Nanobody variants against a PadR transcription regulator

The target is a PadR N-terminal domain-containing protein from Alphaproteobacteria: MKRNRPLSSQAQDLLAILASAPNDWCYGYELMKATGIKSGTLYPVLMRLDERGLLESKWTPPDVEGKPPRHAYRLTDAGLKAAREVKASSPTLTSFKEQTA

The starting binder is a 124-residue nanobody: QVQLVESVGGLVQPGDSLRLSCAASGPNVLIILMAWFRQVPGKEREFVSHINAVGKTKYADSVEGRFTISRDSAKRTVYLQMNTLAPEDTAAYYCAAGALGSGGDADDDDFDSWGQGTLVTVSS

Predicted starting complex, target first:
Amino acid sequence: MKRNRPLSSQAQDLLAILASAPNDWCYGYELMKATGIKSGTLYPVLMRLDERGLLESKWTPPDVEGKPPRHAYRLTDAGLKAAREVKASSPTLTSFKEQTA
Amino acid sequence: QVQLVESVGGLVQPGDSLRLSCAASGPNVLIILMAWFRQVPGKEREFVSHINAVGKTKYADSVEGRFTISRDSAKRTVYLQMNTLAPEDTAAYYCAAGALGSGGDADDDDFDSWGQGTLVTVSS
């Protein structure tokens, strides 16, 4: 079985975003906007989460001819559990005024 | 789509500070990006600042160092703290928001909801 490495802060951010809308499919560009993670980092992190069974993906065809197809992502049940564990293991409650600002 | 309501702006003197707020109401969707824009009559609307869902910020060069964008822990209200105001900051200020799953693709605008605007006047 694949060994369980600690999740990076970027992976934790992605889990938190996806867990905020667990019934919705999220596109990579939305995840980039939400986290500020660039595509060259985002997609490898998503691939690693998929390899761990924490998310699922699907390809969606474009609804307008000429636009590229889009991959959408959603947490599995295991991914949702992992997101809750990340939130529960936070060492301190922190004011996010600057981070949320 | 969410509805955005800006606070009342104001008339201030050069060097003063003013804080704007913008509250989102409506459907329970994740707002992944919130922003401030401004428009001087007769000119195009210009970007001022934005903040994403994890708190990363961006500023237009003209306001960086003077303005601070923030959002509260609920992430449905955004603030703009405007310090060291100058007459060139006189404009209508607009709040904007982009929600998760609101449609479009990577080529579409980042923002699907806009406030009605609030006037800030810095006397000359």
């Amino acid at each position: 079985m694949k060994r369980n490495r600690p999740l990076s802060s970027q992976a934790q951010d992605l889990l938190a975003i996806l867990a905020s809308a667990p019934n919705d499919w999220c596109y990579g560009y939305e995840l980039m906007k939400a986290t500020g993670i660039k595509s060259g980092t985002l997609y490898p992190v998503l691939m690693r989460l998929d390899e761990r069974g924490l998310l699922e993906s699907k390809w969606t065809p474009p609804d307008v001819e000429g636009k590229p197809p889009r991959h959408a992502y959603r947490l599995t049940d295991a991914g949702l559990k992992a997101a809750r564990e990340v939130k529960a293991s936070s060492p301190t409650l922190t004011s996010f005024k600057e981070q949320t600002a | 789509q969410v509805q955005l309501v800006e606070s009342v702006g104001g008339l201030v003197q050069p060097g003063d500070s003013l804080r704007l707020s913008c509250a989102a109401s409506g459907p329970n969707v994740l707002i992944i990006l919130m922003a401030w824009f401004r428009q001087v009559p007769g000119k195009e609307r210009e970007f001022v600042s934005h903040i994403n869902a994890v708190g990363k910020t961006k500023y237009a060069d003209s306001v960086e160092g003077r303005f601070t964008i923030s959002r509260d822990s609920a992430k449905r209200t955004v603030y703009l703290q405007m310090n060291t105001l100058a007459p060139e900051d006189t404009a209508a200020y607009y709040c904007a928001a982009g929600a998760l799953g609101s449609g479009g693709d990577a080529d579409d605008d980042d923002f699907d909801s806009w406030g009605q605007g609030t006037l800030v006047t810095v006397s000359s």

The site is largely helical, taking in target Asp13, Ile17 and Ser20, the stretch from Tyr29 to Thr35, and the loop between them. The nanobody's CDR1 sets Ile32 against target Glu30, Lys33 and Ala34. CDR2 meets Asp13, Ile17, Ala34 and Thr35, while CDR3 reaches Cys26, Tyr29, Glu30, Lys33 and Lys67. Numbering is sequential along each chain and follows no antibody scheme. All structures and outcomes here are computed, and none has been tested by experiment.

1. The replacements D105G and A106P, made together in CDR3, increase predicted affinity over the start. Asp105 forms a salt bridge with target Lys67, whereas Gly105 only grazes target Tyr29 and Arg70. Pro106 touches Tyr29 more lightly than the alanine does, and the pose shifts. A flexible glycine beside a rigid proline may favor a better loop shape, but their contributions cannot be separated. This variant becomes the running best.

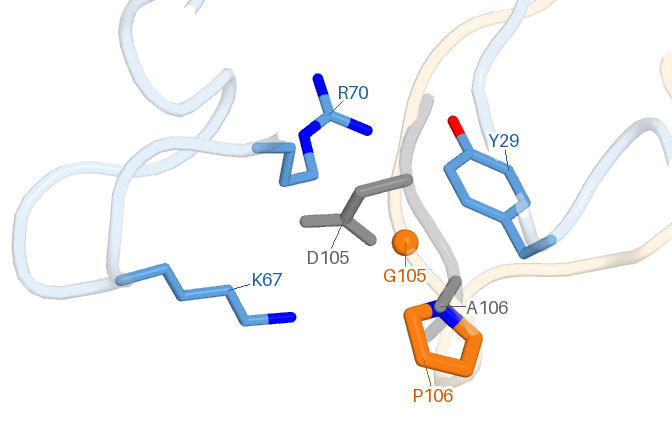
D105G and A106P with target Tyr29, Lys67 and Arg70, showing old side chains in gray, new ones in orange and target residues in blue. Only one of the repeated predictions is pictured each time, with dashes for its possible hydrogen bonds; the text counts only contacts that most of the models share.

2. V29T in CDR1 leaves predicted affinity about the same. Neither valine nor the similarly sized, more polar threonine makes lasting contact with the target, so the new hydroxyl apparently has little to act on. The running best keeps Val29.

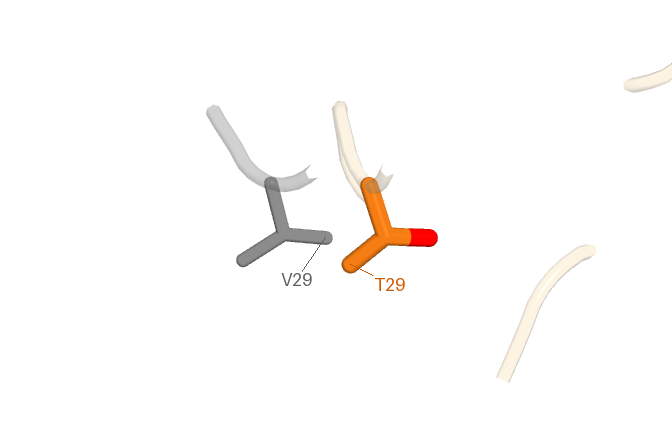
V29T, with no target residue close enough to be drawn.

3. With L30I in CDR1 and K56L in CDR2, predicted affinity decreases. In the running best, Leu30 rests against target Ser20, and Lys56 hydrogen-bonds to the backbone of target Thr35. A leucine side chain cannot make that bond, and isoleucine moves the branch at position 30 closer to the backbone. Either could matter, but the variant cannot be placed reliably on the target, and both replacements are dropped.

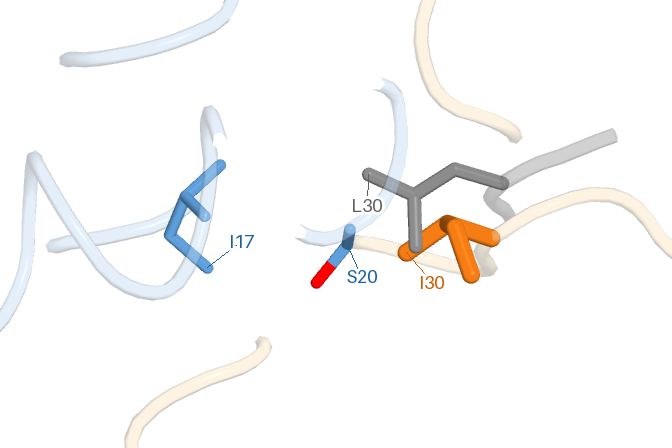
L30I with target Ile17 and Ser20.

4. Predicted affinity decreases with K56Y alone. The lysine's bond to target Thr35 goes, and the nanobody adopts a different pose, in which Tyr56 lies against target Ala21 and Asp24 and hydrogen-bonds to Glu30 and the Trp25 backbone. These new contacts apparently do not make up for leaving the original arrangement, so Lys56 stays.

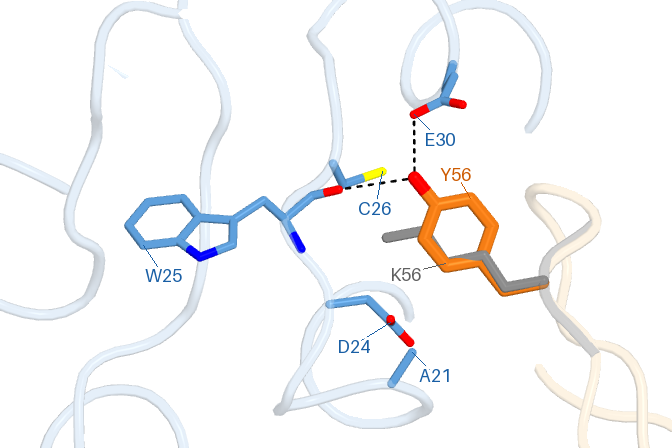
K56Y with target Ala21, Asp24, Trp25, Cys26 and Glu30, the old binder laid onto the new pose.

5. V54D in CDR2 brings a large decrease in predicted affinity. Val54 nestles among target Asp13, Ile17 and Thr35, its backbone hydrogen-bonded to that of Ala34. The variant has no trustworthy pose to inspect, but partly burying a carboxylate beside Asp13 and the hydrophobic Ile17 is likely to be costly.

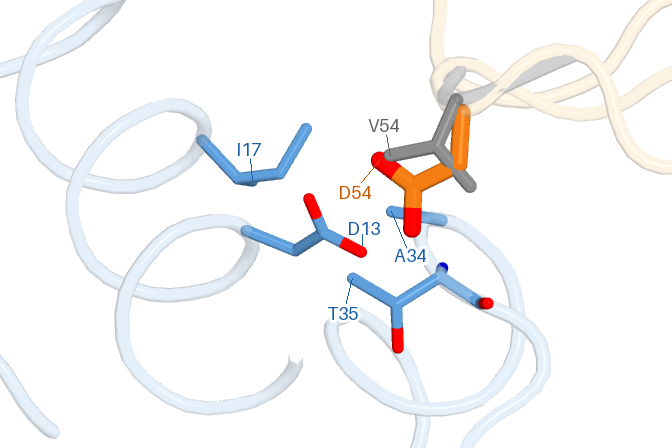
V54D with target Asp13, Ile17, Ala34 and Thr35, the variant laid onto the earlier design's pose.

6. The CDR1 replacement I32V decreases predicted affinity. Ile32 lies across target Glu30, Lys33 and Ala34, and valine, one carbon smaller, may be too short to cover that face of the helix. This remains an inference, because the variant's placement is uncertain.

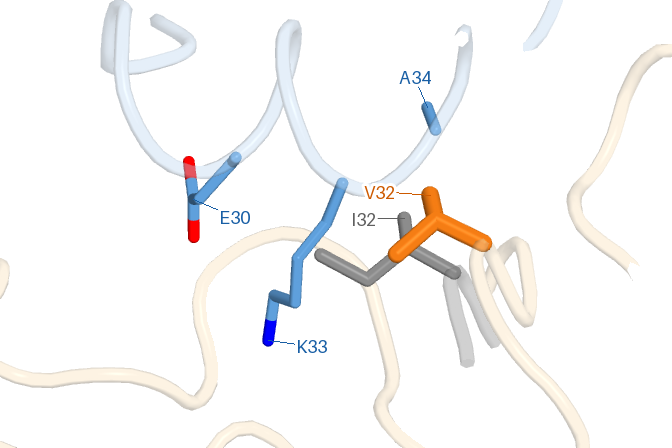
I32V with target Glu30, Lys33 and Ala34.

7. With G98A, near the start of CDR3, predicted affinity increases. Neither residue holds a contact with the target, but the pose shifts. The backbones of binder Gly105 and Asp107 gain hydrogen bonds to target Lys33, binder Asp110 stops leaning on that lysine, and binder Leu30 reaches target Phe96. Alanine restricts the backbone more than glycine does, so it may act indirectly by steadying the loop. Ala98 joins the running best.

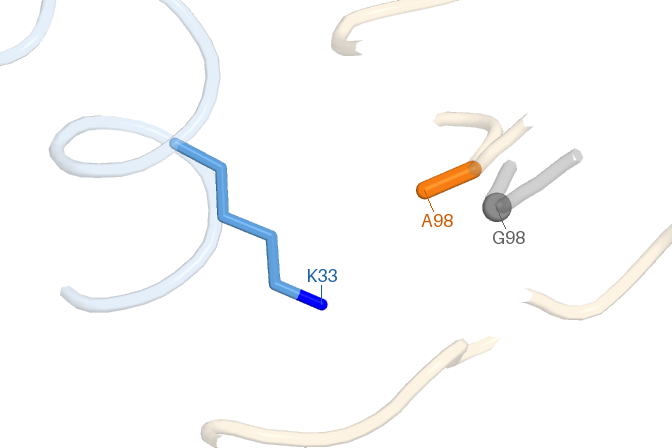
G98A with target Lys33.

8. G105T in CDR3 decreases predicted affinity. Threonine keeps the backbone hydrogen bond to target Lys33, and binder Asn52 even gains one to the backbone of target Thr35, so the contacts do not explain the loss. A beta-branched residue may strain the loop just before Pro106. Gly105 is retained.

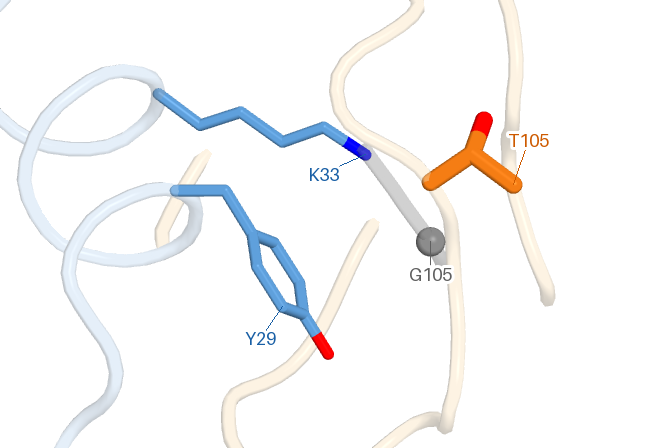
G105T with target Tyr29 and Lys33.

9. After P27Q in CDR1, predicted affinity is essentially unchanged. Neither proline nor glutamine engages the target consistently. Binder Leu30 loses touch with target Ser20 and Phe96 at no evident cost, which suggests that those contacts contribute little. The running best stands.

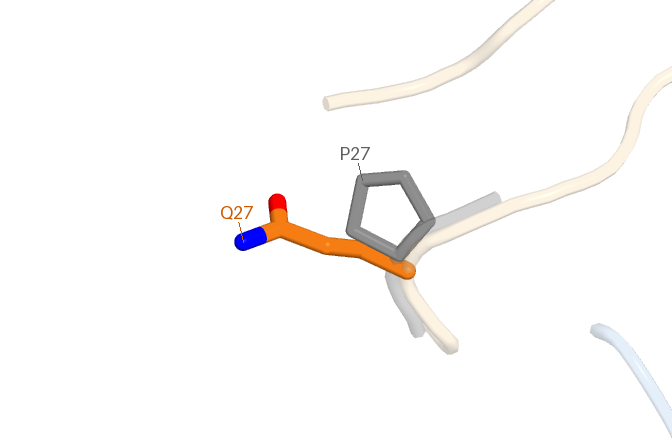
P27Q, with no target residue near enough to show.

10. G103R in CDR3 makes no appreciable difference to predicted affinity. Gly103 only skims target Tyr29 and Glu30, whereas Arg103 lies against target Tyr27 and hydrogen-bonds through its backbone to Glu30. Binder Leu30 meanwhile leaves target Phe96. The cost of ordering a long, flexible side chain may cancel the gains, and the arginine is not kept.

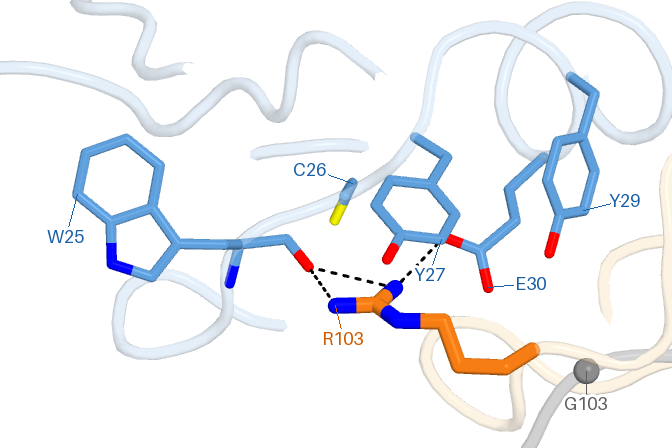
G103R with target Trp25, Cys26, Tyr27, Tyr29 and Glu30.

11. I32L in CDR1 increases predicted affinity. Leucine keeps the contacts with target Glu30 and Ala34 and gives up the one with Lys33. The pose shifts, bringing binder Val54 against target Ile17 and binder Leu100 against target Asp24. Since the two side chains are isomers, the benefit probably comes from shape: branching farther from the backbone may let the neighboring loops settle better. This variant is the new running best.

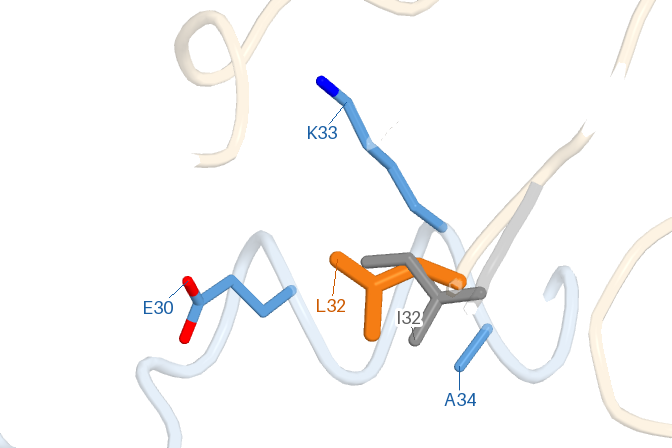
I32L with target Glu30, Lys33 and Ala34.

12. Pairing V54S in CDR2 with G103N in CDR3 decreases predicted affinity. Ser54 retains the backbone bond to target Ala34 and adds a side-chain bond to the same residue's backbone, but loses valine's close fit with Asp13, Ile17 and Thr35. Asn103 lacks even the glycine's glancing contacts. Lost nonpolar packing at position 54 is a plausible cause, though this variant does not isolate it.

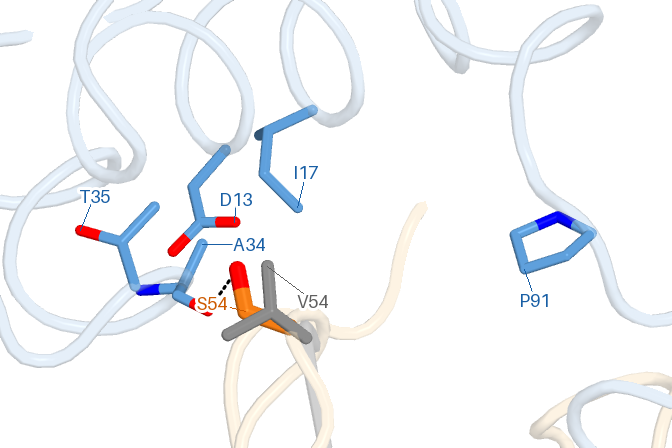
V54S with target Asp13, Ile17, Ala34, Thr35 and Pro91.

13. With L32V, predicted affinity decreases sharply. Val32 still meets target Ala34 but no longer reaches Glu30, and binder Leu100 comes away from target Asp24. New contacts from binder Leu30 to target Ile17 and from binder Val54 to target Leu93 do not compensate. As in variant 6, valine seems too short for this position.

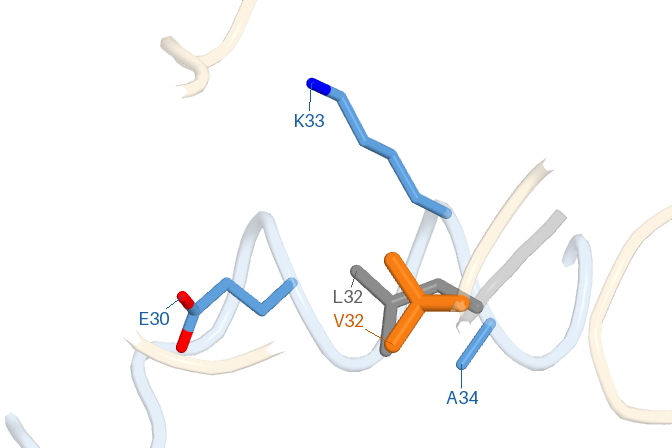
L32V with target Glu30, Lys33 and Ala34.

14. Together, L32Q in CDR1 and K56T in CDR2 greatly decrease predicted affinity. Gln32 spans target Glu30, Lys33 and Ala34, but puts a polar amide in place of hydrocarbon. Lys56 in the running best makes a salt bridge with target Asp13 as well as its bond to the Thr35 backbone, while the shorter Thr56 merely brushes Thr35. The pose shifts, with binder Leu30 gaining target Ile17 and binder Leu100 losing target Asp24. Either replacement, or both, could be responsible.

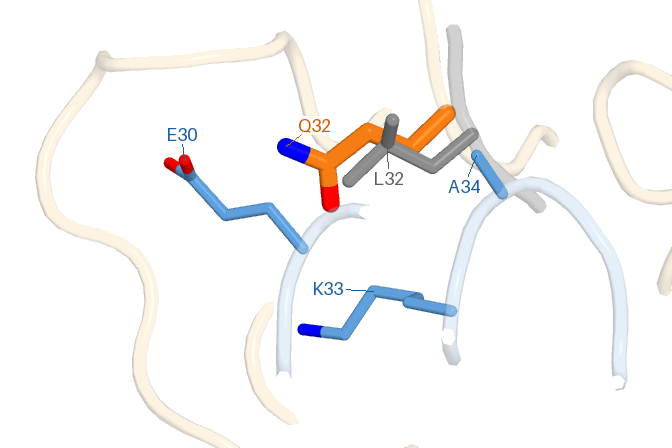
L32Q with target Glu30, Lys33 and Ala34.

15. V54H in CDR2 decreases predicted affinity steeply. Histidine still contacts target Asp13, Ile17 and Thr35, and hydrogen-bonds to the Asp13 backbone. However, the pose shifts, the backbone bond to target Ala34 disappears, and binder Lys56 loses its bond to Thr35. The bulkier ring probably pushes CDR2 out of register with the end of the helix.

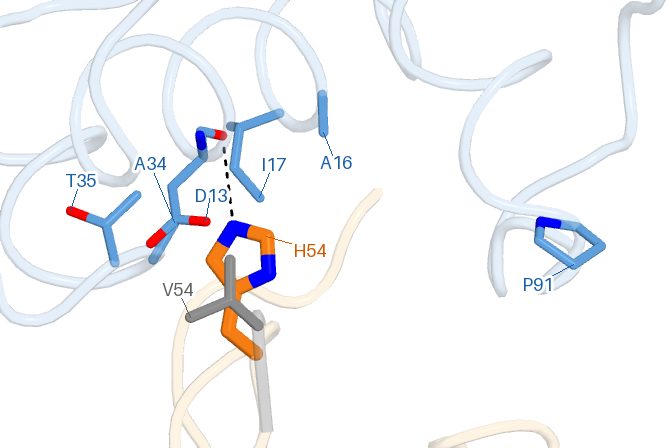
V54H with target Asp13, Ala16, Ile17, Ala34, Thr35 and Pro91.

16. Combining L32V in CDR1 with G104S in CDR3 gives a large decrease in predicted affinity. Ser104, like the glycine, hardly meets target Lys33, while Val32 again loses target Glu30. In the shifted pose, binder Leu30 gains target Ile17, binder Val54 loses it, and binder Leu100 leaves target Asp24. L32V alone causes a large decrease in variant 13, so it could account for this one, and the serine's effect is unknown.

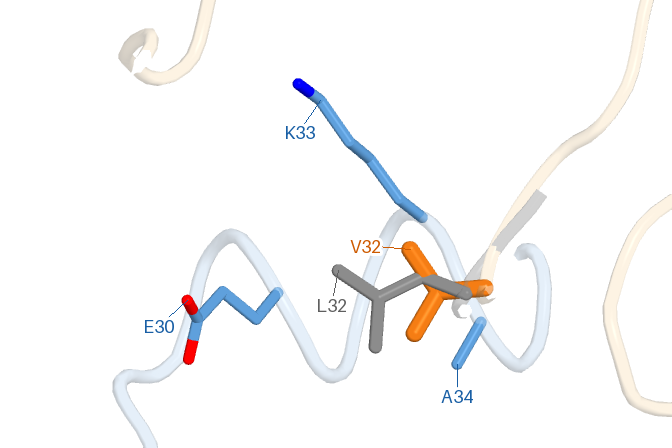
L32V with target Glu30, Lys33 and Ala34.

The best design overall is variant 11, which carries I32L, G98A, D105G and A106P. Its predicted affinity is far higher than that of the start, and its interface is modelled with moderate confidence.

Its sequence is: QVQLVESVGGLVQPGDSLRLSCAASGPNVLILLMAWFRQVPGKEREFVSHINAVGKTKYADSVEGRFTISRDSAKRTVYLQMNTLAPEDTAAYYCAAAALGSGGGPDDDDFDSWGQGTLVTVSS

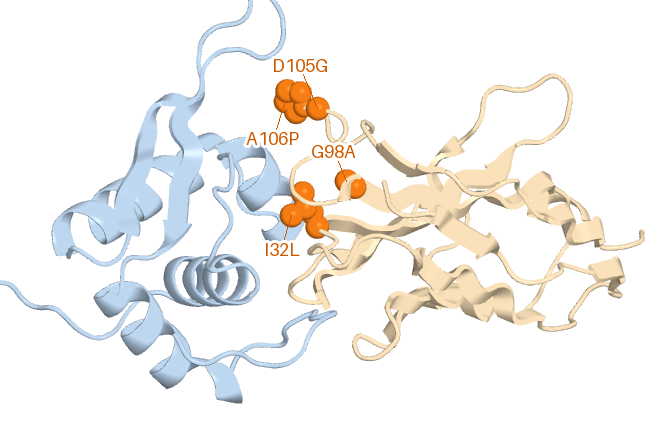
The whole final complex, with the target in pale blue, the binder in pale orange and the side chains that differ from the start as orange spheres.

For this target, the predictions favor a binder that fits closely around the helix from Tyr29 to Thr35. Binder position 32 does best with leucine against target Glu30 and Ala34, ahead of isoleucine and well ahead of valine. Position 54 favors a compact nonpolar valine among target Asp13, Ile17 and Thr35, with the backbones of binder Ala53 and Val54 bonded to target Ala34. At position 56, a long, positively charged lysine reaches both target Asp13 and the Thr35 backbone, to which binder Asn52 also bonds.

In CDR3, Leu100 covers target Asp24, Cys26 and Glu30, Pro106 rests on target Tyr29, and backbone groups bond to target Glu30 and Lys33. The predicted gains here seem to come from loop shape, with Ala98 and the Gly105–Pro106 pair, while the single replacements at binder positions 27, 29 and 103 make little difference. The predictions argue against shortening position 32, putting an acidic or bulky residue at 54, giving up Lys56, or placing threonine at 105, even when the replacement brings new contacts.